The binder covers a largely helical surface of the chaperone modulatory protein CbpM, where patches of leucine, alanine and valine lie among arginines and acidic side chains. Three of the binder's helices, the second, third and fourth, face this surface.

Target sequence: MIGIEVVVGQLSGLTRQDLERWISNQWVRPDIDDGTYVFREIDFARVRLIQELRDELLVNEEALPVVLLLLDQLYDQRRKMRELCDALRRTAPDDLRRKLAQHLVQSAL

Starting minibinder, 89 residues: SSREEYEAIGRRIIERFERRASSSSLSSASVAAERRGLRLLDILAGYDVLVDGDDDDEDVYHFFNNLSKARFLGDADGVEEVVDLFFPS

Computed backbone of the complex, before any changes:
């Protein structure tokens, strides 16, 4: 867990003002401990994601909350699909596993 | 190990993309869009590990990361390789 000054120091091109604005917008939600921000690994990854969207993918500030909302929904759907595929791999009868594999390969052809 | 096999599949997916990207069959705008998409998929893969990594089988993460890239790039060989590894006959 790291403080805001360490986050800004580790991410080239990120200002403290930008990061404070993102926290105010609730785009990243670090914990507060004794009146200071505390960033977990997931919070740092979120800051890096927002910076990548802004600086490399050139998503403007009006679109950022929309893109982050869609990415949050995509993360949830990816997690549920991973859980489903793992469960099917572990417990499904052989013929169902083969049909799933065939479907996944055929949809790429 | 299965990790080494998934990593080899991932390298082949990227190698095939790089060969296509250097050919005259793709526009530079199309290549740039695909590179940005690949970078986003890498970011998503890192985020997925941080959110859920302790609870899930490592093979499941490798499967979805490789599958996502292969499908995004239209790499039918990559899809077949990773599906065959995850769901062996």
């Amino acid at each position: 867990m790291i403080g805001i000054e360490v986050v800004v120091g580790q991410l080239s091109g990120l200002t403290r003002q930008d990061l404070e604005r993102w926290i105010s917008n609730q785009w990243v939600r670090p914990d507060i401990d004794d009146g200071t921000y505390v960033f977990r690994e997931i919070d740092f990854a979120r800051v890096r994601l927002i910076q990548e969207l802004r600086d490399e993918l050139l998503v403007n500030e009006e679109a950022l909350p929309v893109v982050l909302l869609l990415l949050d929904q995509l993360y949830d759907q990816r997690r549920k699909m991973r859980e489903l595929c793992d469960a099917l791999r572990r417990t499904a009868p052989d013929d169902l596993r083969r049909k799933l594999a065939q479907h996944l390969v055929q949809s790429a052809l | 190990s299965s990790r080494e096999e998934y990593e080899a599949i991932g390298r082949r997916i990227i190698e095939r993309f790089e060969r296509r990207a250097s050919s005259s069959s793709l526009s530079s705008a199309s290549v740039a869009a695909e590179r940005r998409g690949l970078r986003l998929l890498d970011i998503l893969a890192g985020y997925d590990v941080l959110v859920d990594g302790d609870d899930d089988d490592e093979d499941v993460y490798h499967f979805f990361n490789n599958l996502s890239k292969a499908r995004f790039l239209g790499d039918a060989d990559g899809v077949e390789e990773v599906v065959d590894l995850f769901f062996p006959s």

All structures and changes in binding here come from computation, not measurement. Each step mutates the parent sequence, the best-ranked binder so far, and is compared with it. Residues belong to the binder unless marked as the target's.

## Step 1: positions 50 and 67

Leu50→Asp with Leu67→Phe is predicted to diminish binding greatly. In the parent, Leu50 rests against target Glu41 and Leu67 has no steady partner. The variant cannot be placed reliably on the target, so its contacts are unknown and the parent stays.

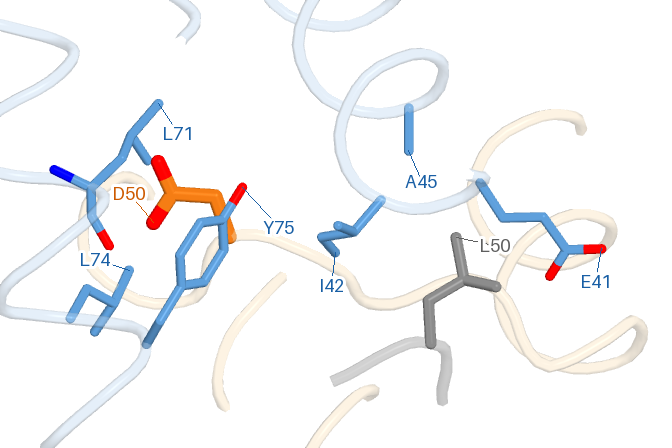
Leu50→Asp overlaid on the parent's pose near target Glu41, Ile42 and Ala45, with the old side chain gray, the new one orange and target residues blue. Throughout, dashed lines are the polar contacts of just the one model drawn; the text counts only contacts that most of the models share.

## Step 2: positions 50, 51 and 71

With Leu50→Asp, Val51→Ile and Arg71→Ser, predicted binding is far weaker. Val51 touches target Ile42, and Arg71 hydrogen-bonds to the target's Ser107 and Leu104 backbone. Serine may be too short to reach, but no dependable model confirms this.

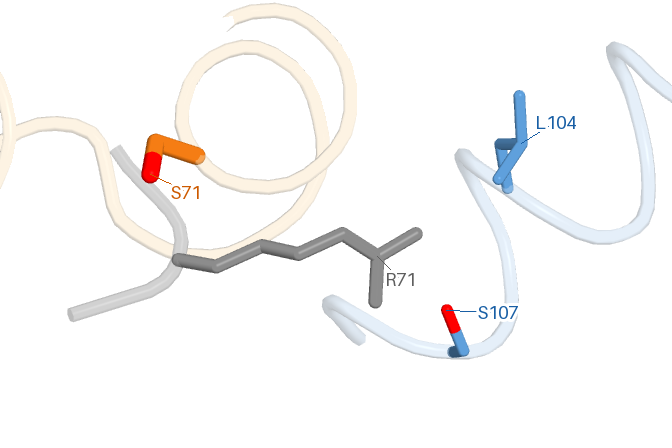
Arg71→Ser overlaid near target Leu104 and Ser107.

## Step 3: positions 44, 48 and 86

Leu44→Ile, Asp48→Leu and Phe86→Pro are predicted to diminish binding sharply. Leucine cannot keep Asp48's salt bridges to target Arg78 and Arg82, while proline removes a ring from target Arg89 and may distort helix 4. The variant's position is uncertain, and the effects cannot be separated.

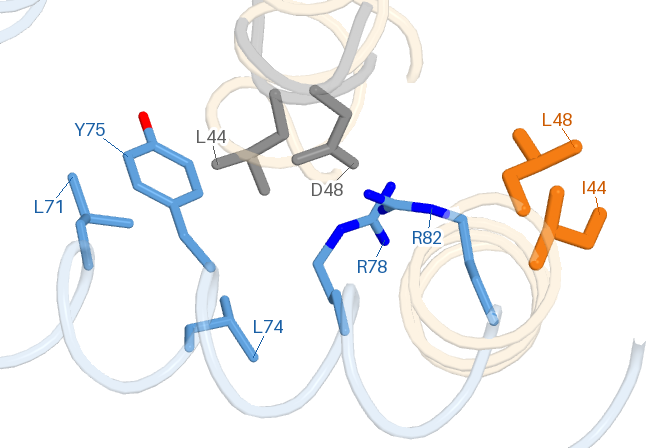
Asp48→Leu and Leu44→Ile overlaid near target Leu71, Arg78 and Arg82.

## Step 4: positions 44, 80 and 87

Combining Leu44→Arg, Glu80→Asp and Phe87→Gly gives much weaker predicted binding. Glycine deletes the ring lying against target Arg89, Leu100, Ala101 and Leu104, and arginine brings charge near target Leu71 and Leu74. Either could explain why no reliable complex emerges.

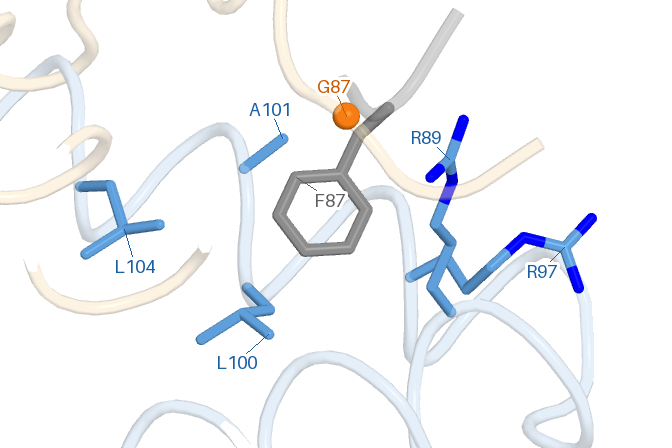
Phe87→Gly overlaid near target Arg89, Leu100, Ala101 and Leu104.

## Step 5: positions 44, 47 and 76

After Leu44→Gly, Tyr47→Leu and Ala76→Ile, predicted binding is far weaker. The new interface is unresolved, but leucine may fail to span target Ile42 and Tyr75 as Tyr47 does, and glycine may loosen helix 2.

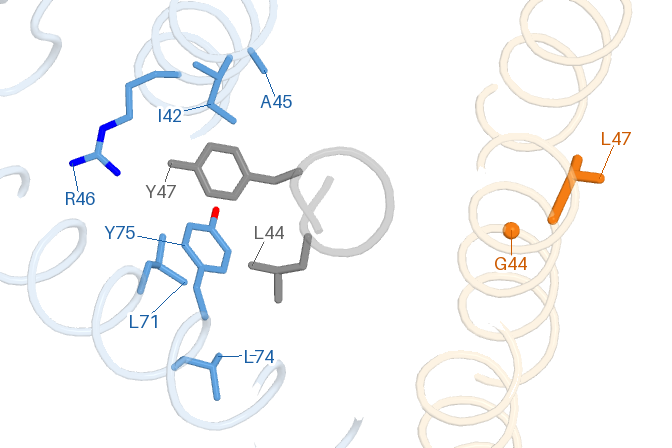
Tyr47→Leu and Leu44→Gly overlaid near target Ile42, Leu71 and Tyr75.

## Step 6: positions 47, 48 and 60

Tyr47→Met, Asp48→Leu and Val60→Tyr are predicted to diminish binding severely. Helix 2 loses a ring and a charge, while a bulky tyrosine replaces the valine that fits against target Arg82 and Asp86. Crowding is plausible, though there is no trustworthy structure to show it.

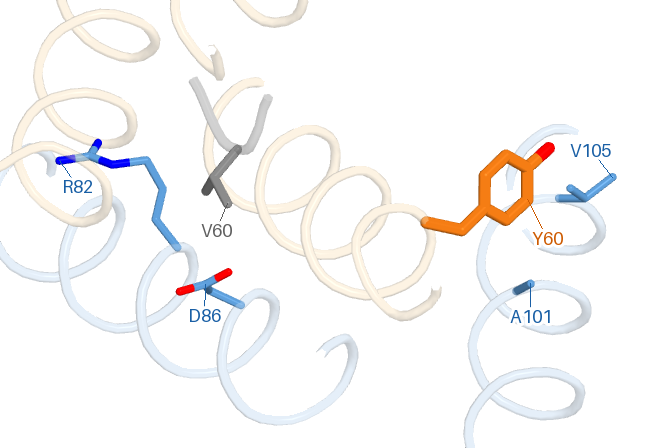
Val60→Tyr overlaid near target Arg82 and Asp86.

## Step 7: positions 44 and 50

Pairing Leu44→Ile with Leu50→Asp makes predicted binding much weaker. Leu44 only grazes target Leu71 and Leu74, and Leu50 meets target Glu41. These modest contacts do not explain so large a loss, and the variant has no clear placement.

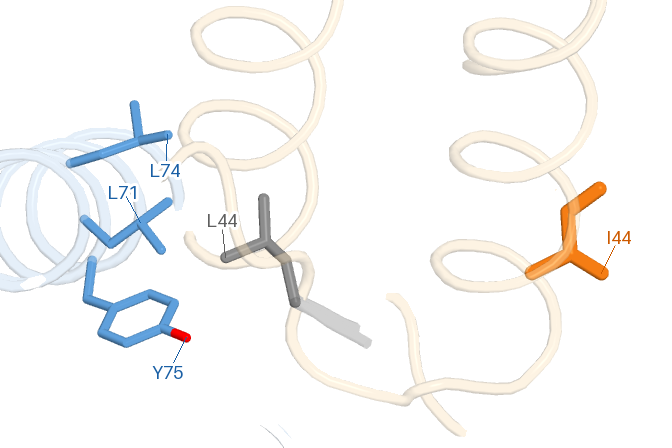
Leu44→Ile overlaid near target Leu71, Leu74 and Tyr75.

## Step 8: positions 39, 48 and 68

Arg39→Lys, Asp48→Pro and Ser68→Asn are predicted to diminish binding greatly. All three alter polar links: Arg39 to target Glu52, Asp48 to target Arg78 and Arg82, and Ser68 to target Arg78. Proline may also kink helix 2, although the modelled complex is too uncertain to tell.

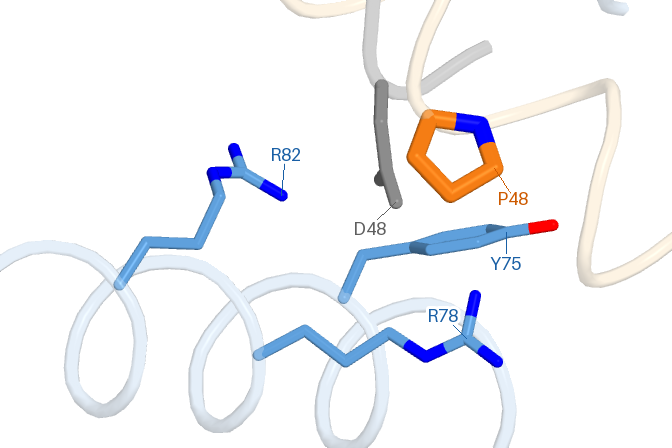
Asp48→Pro near target Tyr75, Arg78 and Arg82.

## Step 9: positions 39, 47 and 63

With Arg39→Tyr, Tyr47→Ala and Phe63→Leu, predicted binding is far weaker. No convincing arrangement emerges. Losing Arg39's salt bridge to target Glu52 and Tyr47's ring may both contribute, while Phe63 only brushes target Leu104 in the parent.

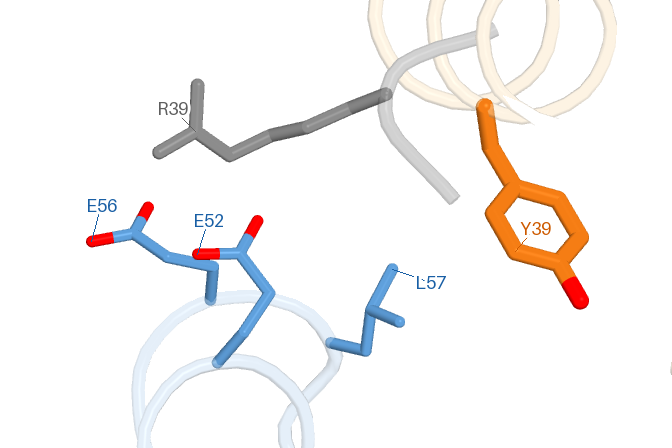
Arg39→Tyr overlaid near target Glu52, Glu56 and Leu57.

## Step 10: positions 86 and 87

Phe86→Asn plus Phe87→Leu is predicted to diminish binding sharply. Both rings lie against target Arg89, and Phe87 also covers the hydrophobic patch around target Leu100. Smaller side chains probably hold helix 4 less well, though their contacts cannot be assigned. The starting design remains the parent sequence.

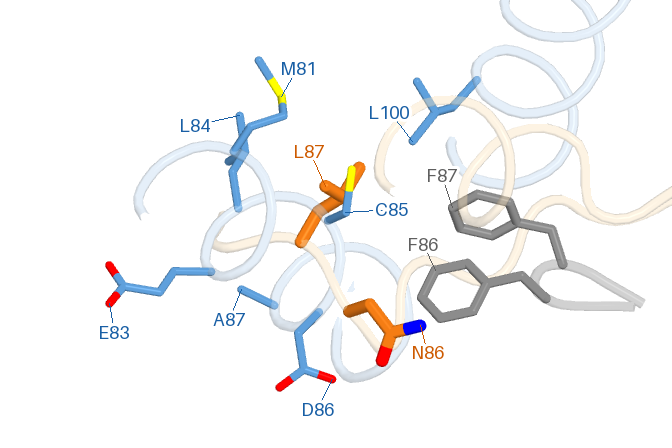
Phe87→Leu and Phe86→Asn overlaid near target Cys85, Asp86 and Leu100.

## Step 11: positions 48 and 61

Asp48→Tyr with Tyr61→Trp is predicted to boost binding. Position 48 gives up its salt bridges to target Arg78 and Arg82. Instead, its ring lies against target Tyr75 and Arg78, and it hydrogen-bonds to the backbone of target Leu71. Trp61 loses the old contact with target Arg82 and only skims target Arg78.

Elsewhere, Arg39 and Ile43 reach target Leu57 and Tyr47 hydrogen-bonds to target Arg46, while helix 2 loses contacts with target Glu41, Leu49 and Arg79. Tyrosine's broad face and polar tip seem to suit position 48, but neither mutation is tested alone. Both enter the parent sequence.

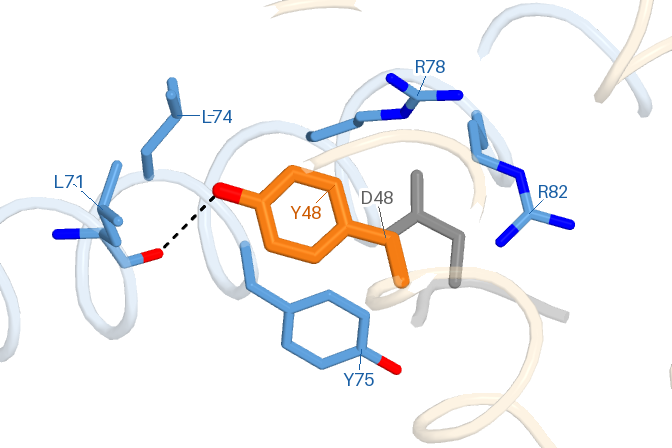
Asp48→Tyr among target Leu71, Tyr75, Arg78 and Arg82.

## Step 12: positions 50, 61 and 88

With Leu50→Asp, Trp61→Tyr and Pro88→Leu, predicted binding is stronger. Where Leu50 makes only glancing contacts, Asp50 sits against target Ala45 and forms a salt bridge with target Arg48. The restored Tyr61 regains target Arg82, and Leu88, unlike proline, reaches target Arg98 and Ala101. Phe87 trades packing against target Arg97 and Ala101 for a hydrogen bond from its backbone to that arginine.

All three carry forward. Asp50 also appears in the rejected variants of steps 1, 2 and 7, so its effect probably depends on the surrounding sequence.

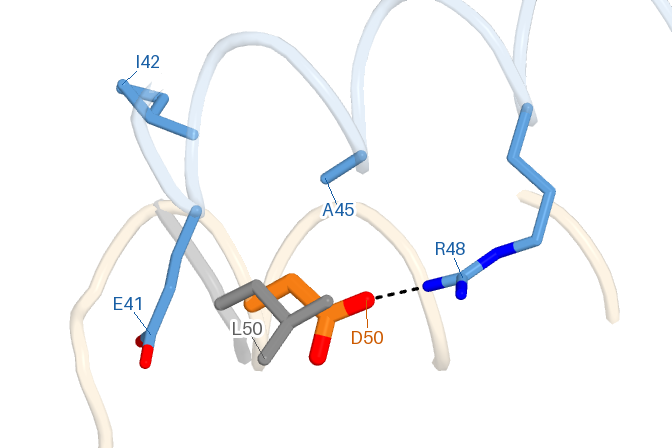
Leu50→Asp beside target Glu41, Ala45 and Arg48.

## Step 13: positions 44, 64 and 67

Leu44→Ile, Phe64→Leu and Leu67→Phe together are predicted to boost binding. Ile44 keeps the contact with target Leu71. Leu64 retains target Arg82 but exchanges target Met81 and Cys85 for target Arg78, and Phe67 reaches target Ala108 from a previously idle position. Tyr48 also gains target Leu74. Moving bulk along helix 3 may improve the fit, though no single mutation can be credited. All three join the parent sequence.

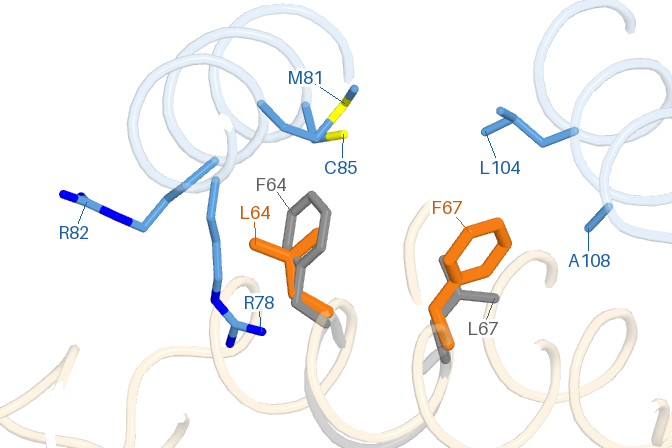
Phe64→Leu and Leu67→Phe near target Arg78, Met81, Arg82 and Ala108.

## Step 14: positions 52 and 64

Asp52→Ser and Leu64→Ala leave predicted binding much weaker. Asp52 hydrogen-bonds to target Tyr75 and forms a salt bridge with target Arg82, whereas serine finds no lasting partner. Ala64 keeps target Arg82 but loses target Arg78, and Arg36, Arg39 and Ile43 let go of target Leu57. New polar links to target Asp72 and Arg89 apparently fail to compensate, and the parent stays.

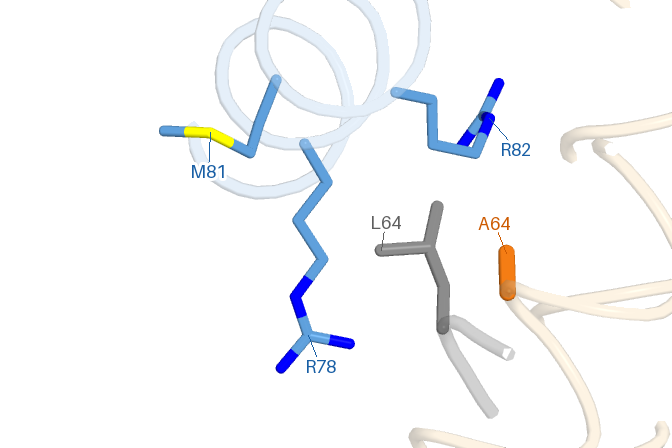
Leu64→Ala beside target Arg78, Met81 and Arg82.

## Step 15: positions 39, 60 and 67

Arg39→Val, Val60→Leu and Phe67→Ser are predicted to diminish binding greatly. Valine cannot keep Arg39's salt bridge, now with target Glu56, and serine removes the ring from target Ala108. Leucine may also crowd target Arg82 and Asp86, but the variant's placement is too doubtful to apportion the loss.

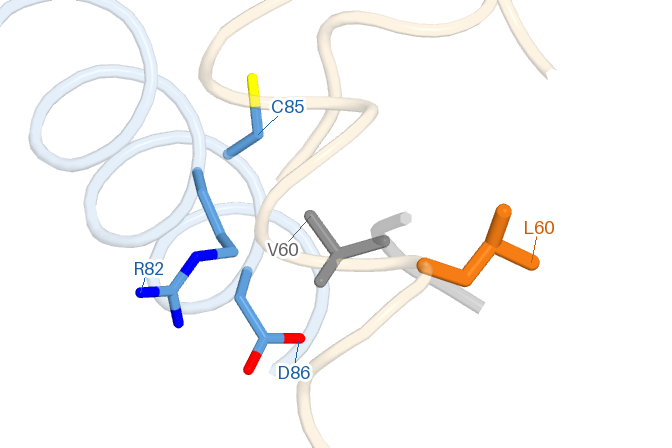
Val60→Leu overlaid near target Arg82, Cys85 and Asp86.

## Step 16: positions 47, 65 and 79

After Tyr47→Trp, Asn65→Gln and Val79→Tyr, predicted binding is far weaker. Tyr47 nestles among target Ala45, Arg46 and Leu49, Asn65 hydrogen-bonds to target Arg78, and Val79 meets target Val105 and Ala108. Each replacement is larger and may overfill its site, though no reliable complex is available to check.

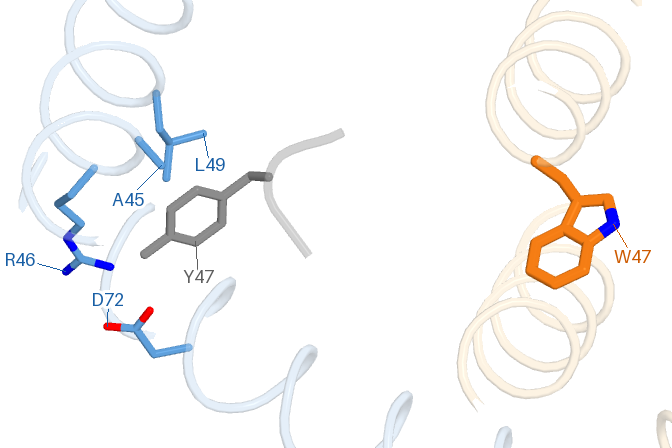
Tyr47→Trp overlaid near target Ala45, Arg46 and Leu49.

## Step 17: positions 83 and 88

Val83→Leu with Leu88→Gln is predicted to diminish binding. Leu83 keeps target Leu104 and Val105 but loses target Ala101, while Gln88 gives up target Arg98 and Ala101. Phe67 and Phe87 also lose contacts, which suggests looser packing at this end. The parent sequence is retained.

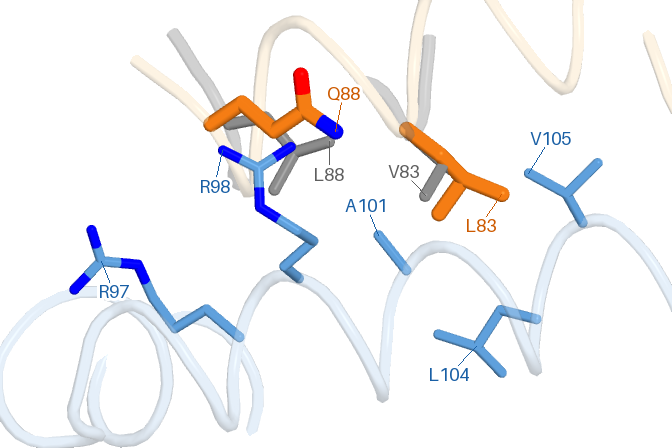
Val83→Leu and Leu88→Gln near target Arg98, Ala101, Leu104 and Val105.

## What the target favors

The best design comes from step 13, with far stronger predicted binding than the start. It carries Leu44→Ile, Asp48→Tyr, Leu50→Asp, Phe64→Leu, Leu67→Phe and Pro88→Leu.

Final sequence: SSREEYEAIGRRIIERFERRASSSSLSSASVAAERRGLRLLDIIAGYYVDVDGDDDDEDVYHFLNNFSKARFLGDADGVEEVVDLFFLS

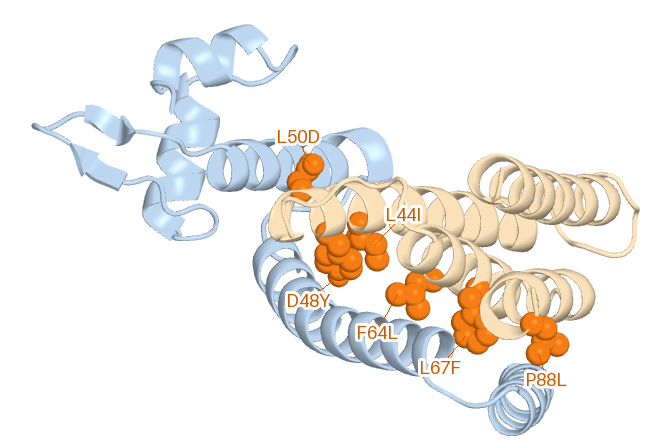
The final complex, with the target pale blue, the binder pale orange and side chains that differ from the start as orange spheres.

On helix 2, the predictions favor tyrosines at 47 and 48, which combine packing with hydrogen bonds, and an aliphatic residue at 44. Complementary charges flank them: Arg39 toward target Glu56, Asp50 near target Arg48 and Asp52 toward target Arg82. On helices 3 and 4, they favor compact valines at 60, 79 and 83, leucines at 64 and 88, and phenylalanines at 67, 86 and 87, covering the target's hydrophobic patches and arginine side chains.

The predictions disfavor variants that introduce proline or glycine into these helices, remove the rings at 47, 86 or 87, enlarge the valines, or drop the charge at 39 or 52. These preferences are inferred from grouped mutations, and context matters: Ile44, Asp50 and Phe67 all rank poorly in combinations made on the starting sequence, yet belong to the best design.